Interviewer: The target is a MORN repeat protein from Rhodobacterales: MRHFLCAAVAAFAATPLWAGELASGDEITSTISGNTVQGSMADGSAYTEFYDTDGTIKGADYTGAWRVEDDQMCFDYGEEENCWGVAIDGESVTWMNGDTADGTGTVVSGNPNEF

The starting binder is a nanobody: QVQLQESGGGLVQAGGSLRLSCAASGRTISLYATGWYRQAPGKEREFVATILRRGTTFYADSVKGRFTISRDNAKNTVYLQMNSLKPEDTAVYYCAAFPKRPGPGFDLSVSAIDYWGQGTQVTVSS

Predicted starting complex, target first:
């Protein structure tokens, strides 16, 4: 009785995967290409990046390359390429490393920062 | 763990050149992305240039074409060659180091820097 009081909240109010399901590569491309994402990574670092349709990443003082492969978005800033699953819910994106959410962002249409 | 020491600052005429050095000790500089930041009197510290572990470089727009960052791993030292100097380049210049960060995002802001040098003054007279 006593130890059940907190758990009755839907078995765990545990952080299930209630962010949207992982997007397909086509959904990633249609959401990301030609648009800006503004957000933060789990370590607290903020970012704003424009993902140009030619596969270029443009930031305030840097560039990189992006591509979609195997239903993942891959990022390369001149070192190792790293790839993430993407959970998409409307204009919100979550960068997924397996079951771990490593960062979040909001999609903004176009290149409003003129990077 | 890594300690950074700048040198090479000084007074120079506008249009002149200066080369800054950042000697690293305690750890090998090749383990880090490294860069230069500057702070003019009354202003916030701002990004100037960075060189990544594999040699890719990025520059602030205000210095592109005039400044060149480079690294000599054998000497554990990073350099900033500054050409065509302007009075607006007058500042304390800081060497900085930070670990590689996997994407998304590539944070060059001051808050992302793990290690700072002591700074070296550059004064450009007209």
């Amino acid at each position: 009785m006593r130890h059940f009081l907190c758990a009755a909240v839907a078995a765990f109010a545990a952080t299930p995967l209630w962010a949207g399901e992982l997007a397909s590569g086509d959904e990633i491309t249609s959401t990301i290409s030609g648009n800006t994402v503004q957000g933060s990574m789990a370590d607290g670092s903020a970012y704003t990046e424009f993902y140009d349709t030619d596969g270029t990443i443009k930031g305030a003082d840097y560039t990189g390359a992006w591509r979609v492969e195997d239903d993942q978005m891959c990022f390369d800033y001149g070192e190792e390429e790293n790839c993430w699953g993407v959970a998409i819910d409307g204009e919100s994106v979550t960068w997924m490393n397996g079951d771990t959410a490593d960062g979040t962002g909001t999609v903004v249409s176009g290149n409003p920062n003129e990077f | 763990q890594v300690q950074l020491q700048e040198s090479g600052g000084g007074l120079v005429q506008a249009g002149g050149s200066l080369r800054l050095s950042c000697a690293a000790s305690g750890r090998t500089i090749s383990l880090y992305a490294t860069g230069w930041y500057r702070q003019a009197p009354g202003k916030e510290r701002e990004f100037v240039a960075t060189i990544l572990r594999r040699g890719t470089t990025f520059y602030a727009d205000s210095v592109k074409g005039r400044f060149t960052i480079s690294r000599d791993n054998a000497k554990n030292t990073v350099y900033l060659q500054m050409n065509s100097l302007k009075p607006e380049d007058t500042a304390v210049y800081y060497c900085a180091a930070f670990p590689k960060r996997p994407g998304p995002g590539f944070d060059l802001s001051v808050s992302a820097i793990d290690y700072w040098g002591q700074g070296t003054q550059v004064t450009v007279s007209s």

Where do they meet?

Designer: On target strands bearing Met41, Tyr47, Phe75, Trp84 and Trp95, and on loops carrying Tyr62, Tyr77 and the acidic Asp43, Asp61, Glu79 and Glu80. The binder's CDR2 and CDR3 loops make most of the contacts. Numbering is sequential along each chain, without an antibody scheme. Every structure and effect here is computed, and no binding has been measured.

Interviewer: Do Arg53→Leu and Pro104→Met in the binder improve complementarity with the target?

Designer: No, predicted binding worsens. Arg53 in CDR2 has a salt bridge and a backbone hydrogen bond to target Glu79, while Pro104 in CDR3 nestles against target Met41, Phe75, Trp84 and Trp95. The variant cannot be placed reliably, and either loss could be responsible. The start remains the working design.

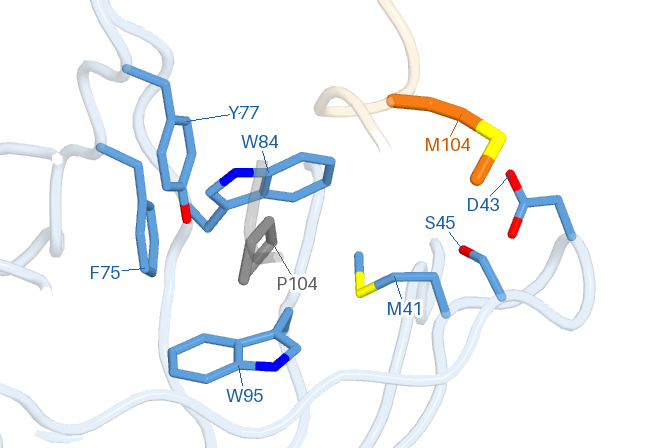
Pro104→Met is shown with the old side chain gray, the new one orange, and target residues including Met41, Phe75, Trp84 and Trp95 blue. Throughout, dashed lines are the polar contacts of just the one model drawn; the text counts only contacts that most of the models share.

Interviewer: Is binding better after Gly105→Ile, or not?

Designer: Not. It's predicted to be far worse. The Gly105 backbone hydrogen-bonds to target Glu49 and Tyr77. With no dependable pose, I can only infer that a bulky, branched side chain prevents that close approach.

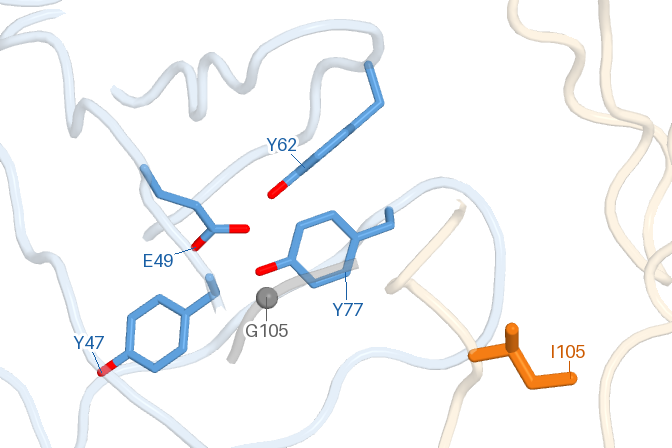
Gly105→Ile is shown with target Tyr47, Glu49, Tyr62 and Tyr77.

Interviewer: Gly103→Asn with Pro104→Thr would impair recognition. True?

Designer: True, modelled recognition suffers badly, and the pose is uncertain. Gly103 has a backbone hydrogen bond to target Trp84, beside the proline's hydrophobic seat. Polar side chains may suit that patch poorly, though their effects aren't separated.

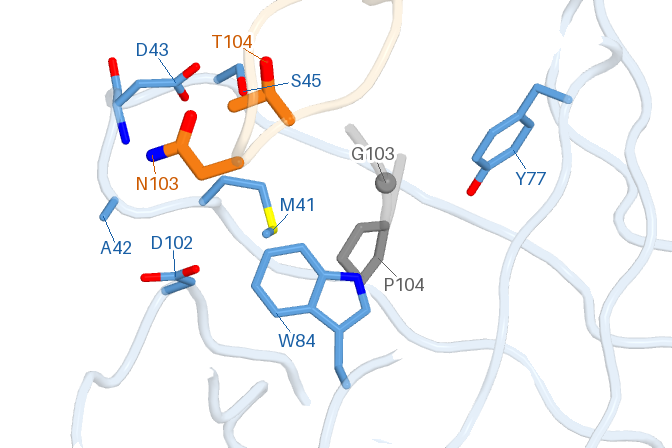
Gly103→Asn and Pro104→Thr are shown with target Met41, Tyr77 and Trp84.

Interviewer: Do Thr56→Tyr and Pro104→Ile improve the fit?

Designer: No, predicted binding worsens greatly. Thr56 in CDR2 touches target Gly78 and hydrogen-bonds to its backbone, where tyrosine may be too large. Isoleucine is hydrophobic but lacks the ring with which proline restrains a loop. Neither explanation has a reliable pose behind it.

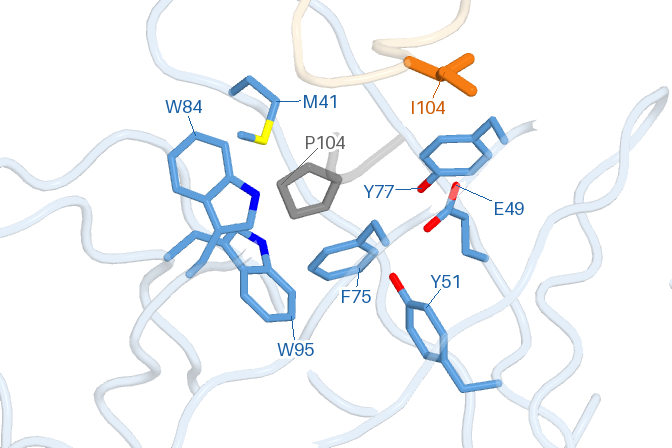
Pro104→Ile is shown with target Met41, Phe75, Trp84 and Trp95.

Interviewer: Is binding better after Lys100→Leu and Asp107→Gln?

Designer: Better, yes, in the prediction, and this becomes the working design. Leu100 gives up lysine's salt bridge to target Glu80 but still rests against Glu79. Asp107 only grazes target Ser45 and Ala46, whereas Gln107 hydrogen-bonds to the Ala46 backbone. Binder Arg54 also gains a backbone hydrogen bond to target Glu79. This round can't apportion the credit.

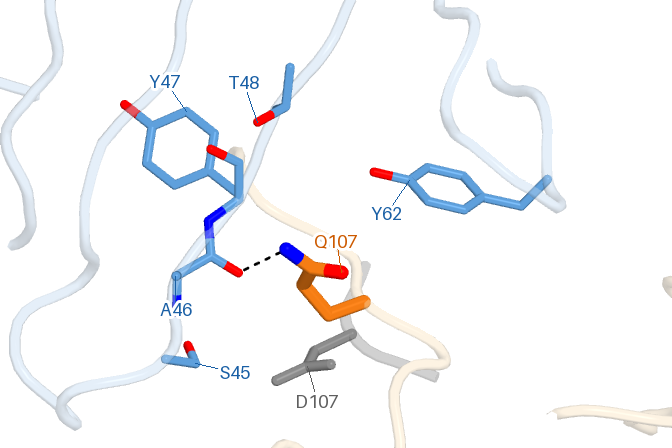
Asp107→Gln is shown with target Ser45, Ala46 and Tyr47.

Interviewer: Leu31→Asp with Pro99→Gln would impair recognition. True?

Designer: Not true; predicted recognition improves, and both are carried forward. Neither position, in CDR1 and CDR3 respectively, touches the target consistently before or after. Elsewhere, binder Arg101 gains a hydrogen bond to target Ser45, binder Arg54 loses its new backbone bond, and the Asp61 residues of the two chains come close. These mixed changes don't explain the gain.

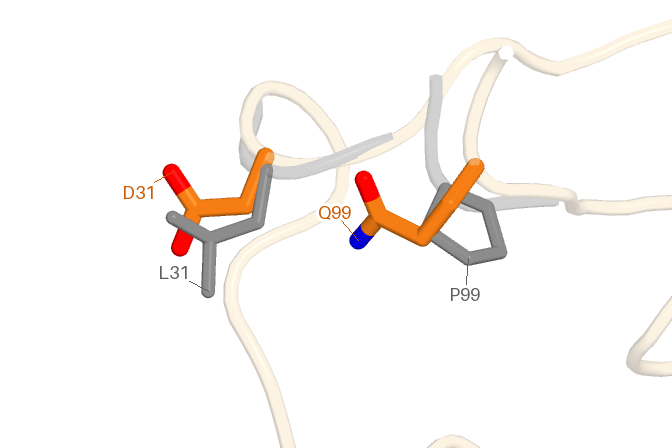
Leu31→Asp and Pro99→Gln are shown, with no target residue near enough to draw.

Interviewer: Do Phe58→Lys and Gly103→Phe improve complementarity?

Designer: No, computed binding is much worse, with no trustworthy pose. Phe58 in CDR2 lies against target Tyr62 and Thr63, and Gly103 now just brushes target Tyr77, Asn82 and Trp84. Lost aromatic packing at 58 or crowding at 103 could be the cause.

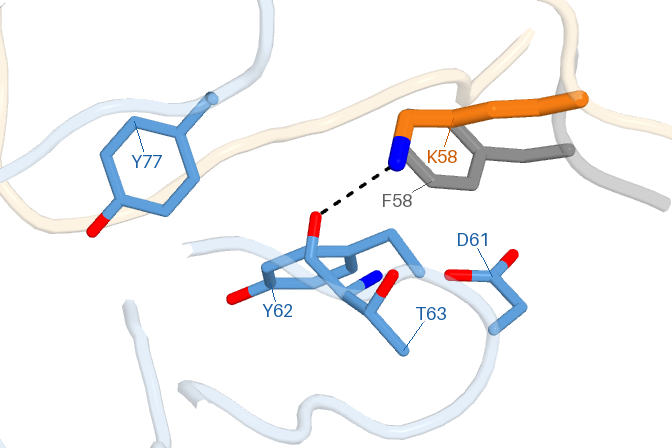
Phe58→Lys is shown with target Asp61, Tyr62 and Thr63.

Interviewer: Is binding better after Leu52→Asp, Phe106→Asp and Gln107→Ile, or not?

Designer: Not. It's expected to be far worse. Leu52 contacts target Gly78 and Glu79, Phe106 lies against target Tyr62 and Tyr77, and Gln107 bonds to target Ala46. The new contacts are uncertain, but trading hydrophobic groups for carboxylates near an acidic surface is plausibly costly, and isoleucine can't make glutamine's hydrogen bond.

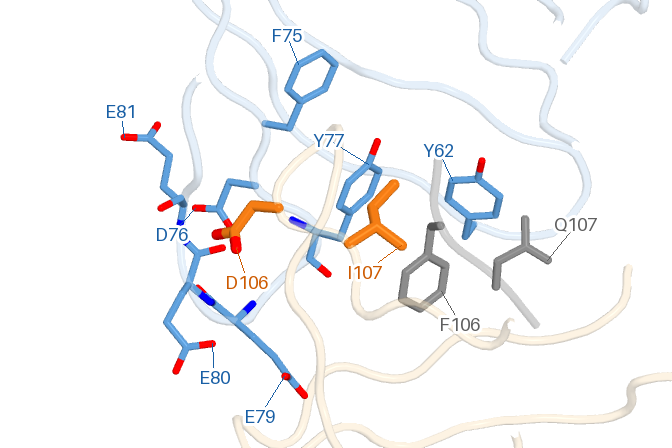
Phe106→Asp and Gln107→Ile are shown with target Tyr62, Tyr77 and Glu79.

Interviewer: Leu52→Phe alone would impair recognition. True?

Designer: True, and severely in the model. Leucine fits against target Gly78 and Glu79, and I suspect a larger, rigid ring cannot, although no clear pose confirms that.

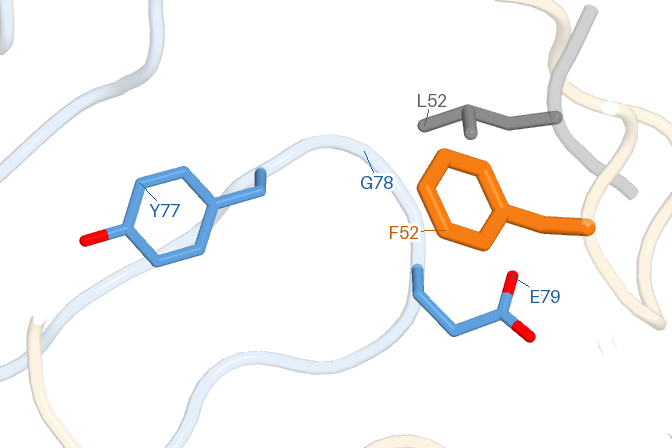
Leu52→Phe is shown with target Tyr77, Gly78 and Glu79.

Interviewer: Does Phe58→Lys by itself improve the fit?

Designer: No, predicted binding falls sharply, so this substitution is damaging even with Gly103 intact. The binder's placement is unresolved. Positive charge apparently can't replace a ring against target Tyr62 and Thr63, even with target Asp61 nearby.

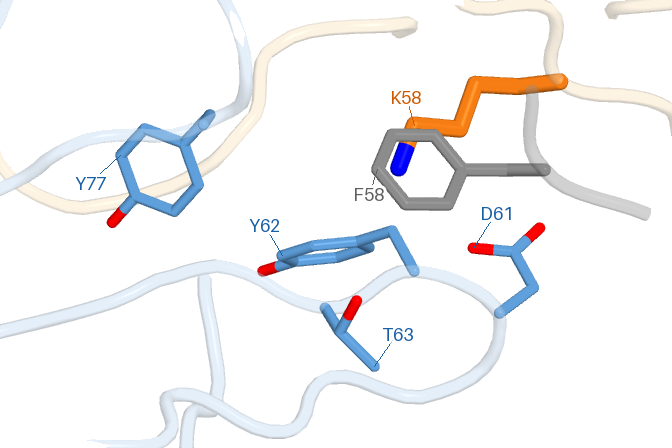
Phe58→Lys is shown with target Asp61, Tyr62, Thr63 and Tyr77.

Interviewer: Is binding better after Leu100→Glu and Pro104→Ile?

Designer: No, it's modelled as far worse, without a settled pose. Glutamate would put negative charge where leucine touches target Glu79, and the target's aromatic patch again loses the binder's proline. Both could contribute.

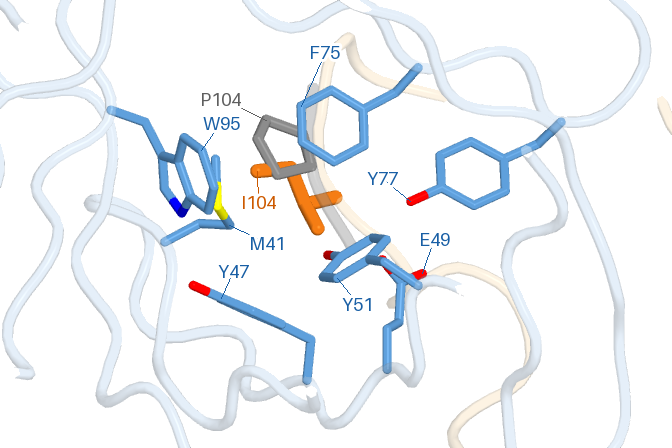
Pro104→Ile is shown with target Met41, Phe75, Tyr77 and Trp95.

Interviewer: Leu100→Val would impair recognition. True?

Designer: Not true; predicted recognition stays about steady. Valine touches target Glu79 as leucine does, suggesting some latitude in size. Binder Gly103 gains a backbone hydrogen bond to target Trp84, while binder Arg53 loses a salt bridge to target Glu80. The working design keeps leucine.

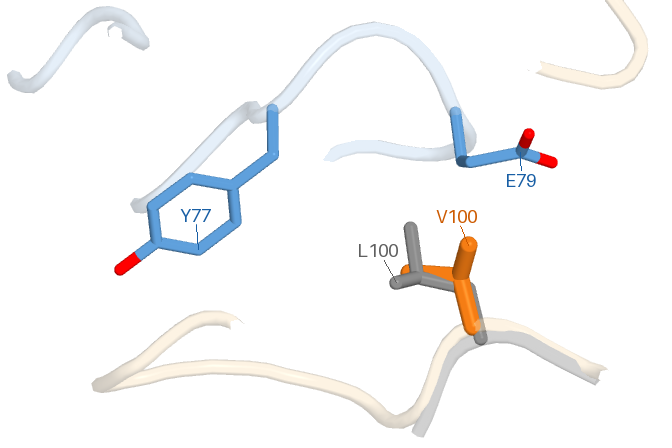
Leu100→Val is shown with target Tyr77 and Glu79.

Interviewer: Do Leu52→Thr, Phe58→Leu and Leu108→Asp improve complementarity?

Designer: No, computed binding worsens greatly. Positions 52 and 58 would offer less hydrophobic surface to the target's Gly78 and Tyr62 regions. Leu108 rests on target Asp61 and Tyr62, where aspartate could be repelled. Without a credible pose, these remain possibilities.

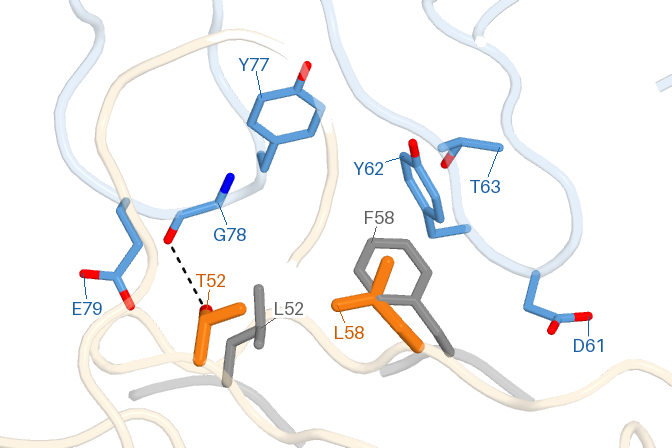
Leu52→Thr and Phe58→Leu are shown with target Tyr62, Thr63, Gly78 and Glu79.

Interviewer: Is binding better after Gln107→Asp, or not?

Designer: Better, yes, as predicted by the model, so the starting aspartate returns to the working design. Glutamine's packing against target Ser45 and bond to Ala46 give way to a glancing touch on Ser45, which doesn't explain the improvement. It does hint that the earlier paired gain owed more to Lys100→Leu, though that substitution never appears alone.

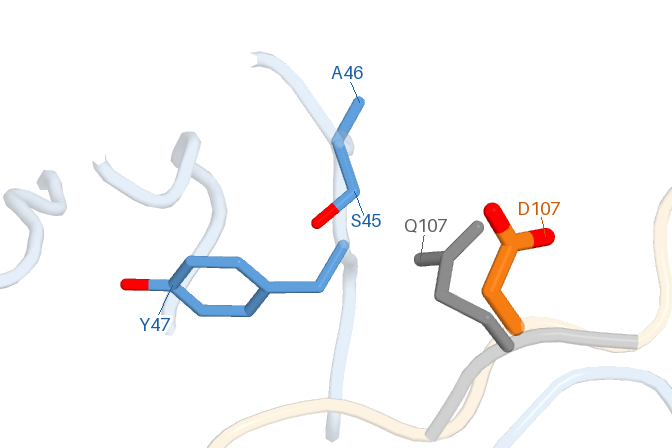
Gln107→Asp is shown with target Ser45, Ala46 and Tyr47.

Interviewer: Phe58→Trp with Gly105→Glu would impair recognition. True?

Designer: True, predicted recognition is heavily impaired, and the pose is doubtful. Tryptophan may be too large for phenylalanine's place on target Tyr62 and Thr63. Glutamate would add bulk and like charge where the glycine backbone bonds to target Glu49.

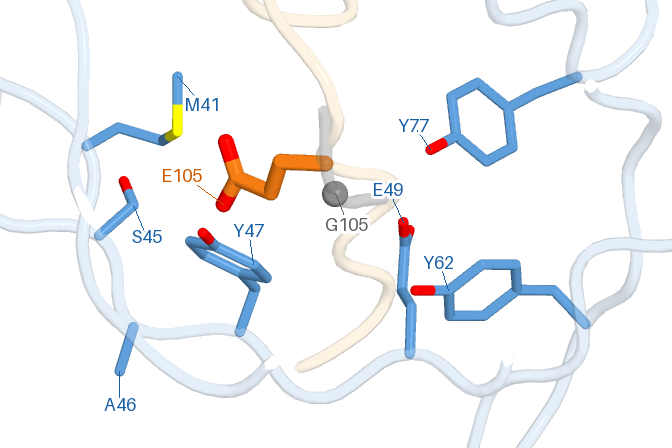
Gly105→Glu is shown with target Tyr47, Glu49, Tyr62 and Tyr77.

Interviewer: Do Pro102→Ser, Pro104→Arg and Gly105→Tyr improve the fit?

Designer: No, modelled binding is far worse. Pro102 leans on target Asn82, Pro104 on the hydrophobic patch, and Gly105 bonds to target Glu49 and Tyr77. No firm pose emerges, but removing both prolines while adding large side chains could distort this stretch of CDR3.

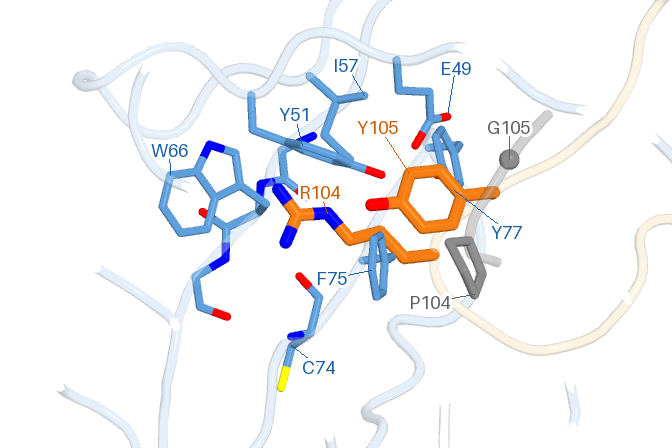
Pro104→Arg and Gly105→Tyr are shown with target Glu49, Phe75 and Tyr77.

Interviewer: Is binding better after Pro102→Glu, Gly105→Ala and Phe106→Val, or not?

Designer: Better, yes, by a large predicted margin, and all three are kept. Glu102 only skims target Asn82 and Trp84, where proline packed against Asn82. Ala105 retains the backbone bonds to target Glu49 and Tyr77 and adds contact with Tyr47. Val106 still meets target Tyr62 and Tyr77 and gains a backbone bond to Tyr62. Binder Arg54 also gains a salt bridge to target Glu80. A methyl at 105 seems to fit where larger groups don't, but no single substitution can claim the gain.

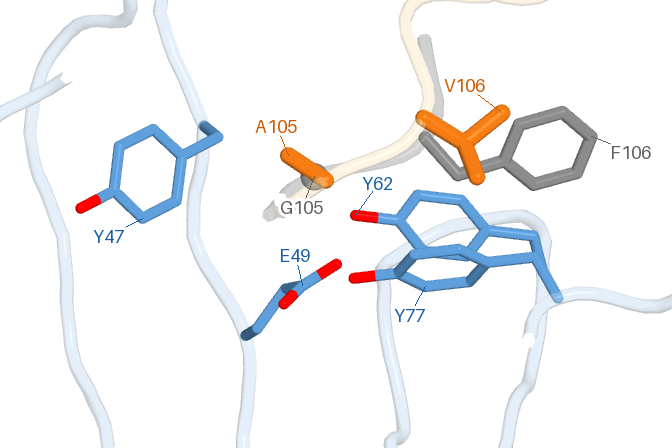
Gly105→Ala and Phe106→Val are shown with target Tyr47, Glu49, Tyr62 and Tyr77.

Interviewer: Which design ranks best overall?

Designer: That one, with a confidently modelled interface and far better predicted binding than the start. It carries Leu31→Asp, Pro99→Gln, Lys100→Leu, Pro102→Glu, Gly105→Ala and Phe106→Val: QVQLQESGGGLVQAGGSLRLSCAASGRTISDYATGWYRQAPGKEREFVATILRRGTTFYADSVKGRFTISRDNAKNTVYLQMNSLKPEDTAVYYCAAFQLREGPAVDLSVSAIDYWGQGTQVTVSS

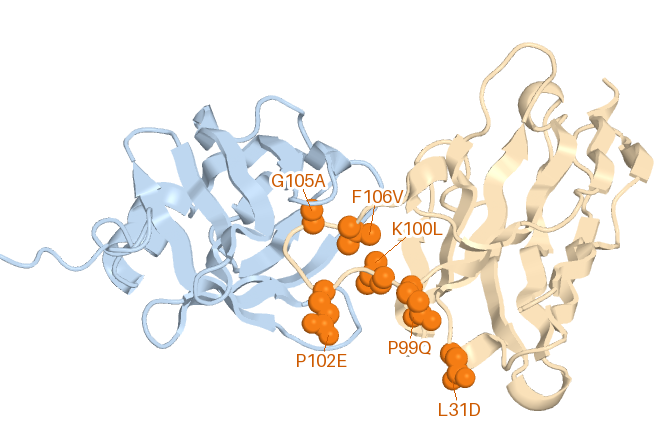
The whole final complex is shown with the target pale blue, the binder pale orange, and side chains that differ from the start as orange spheres.

Interviewer: What does this target want from a binder?

Designer: The predictions favor a compact CDR3 segment: Pro104 on the target's methionine and aromatic patch, a small residue at 105 whose backbone reaches target Glu49 and Tyr77, and hydrophobic residues at 106 and 108 against target Tyr62. Leucine or valine serves at 100. In CDR2, they favor Leu52 against target Gly78 and Glu79, and Phe58 against target Tyr62 and Thr63. Binder Arg53, Arg54 and Arg101 pair with target Glu79, Glu80 and Asp43, respectively.

They disfavor extra bulk at 52, large side chains at 105 and lysine at 58. Replacing Pro104, or putting acids at 52, 100, 105, 106 or 108, also looks risky, though that evidence comes only from combined substitutions. Acids are accommodated at 31, 102 and 107, where contact is light or absent, even with Asp107 near target Asp43.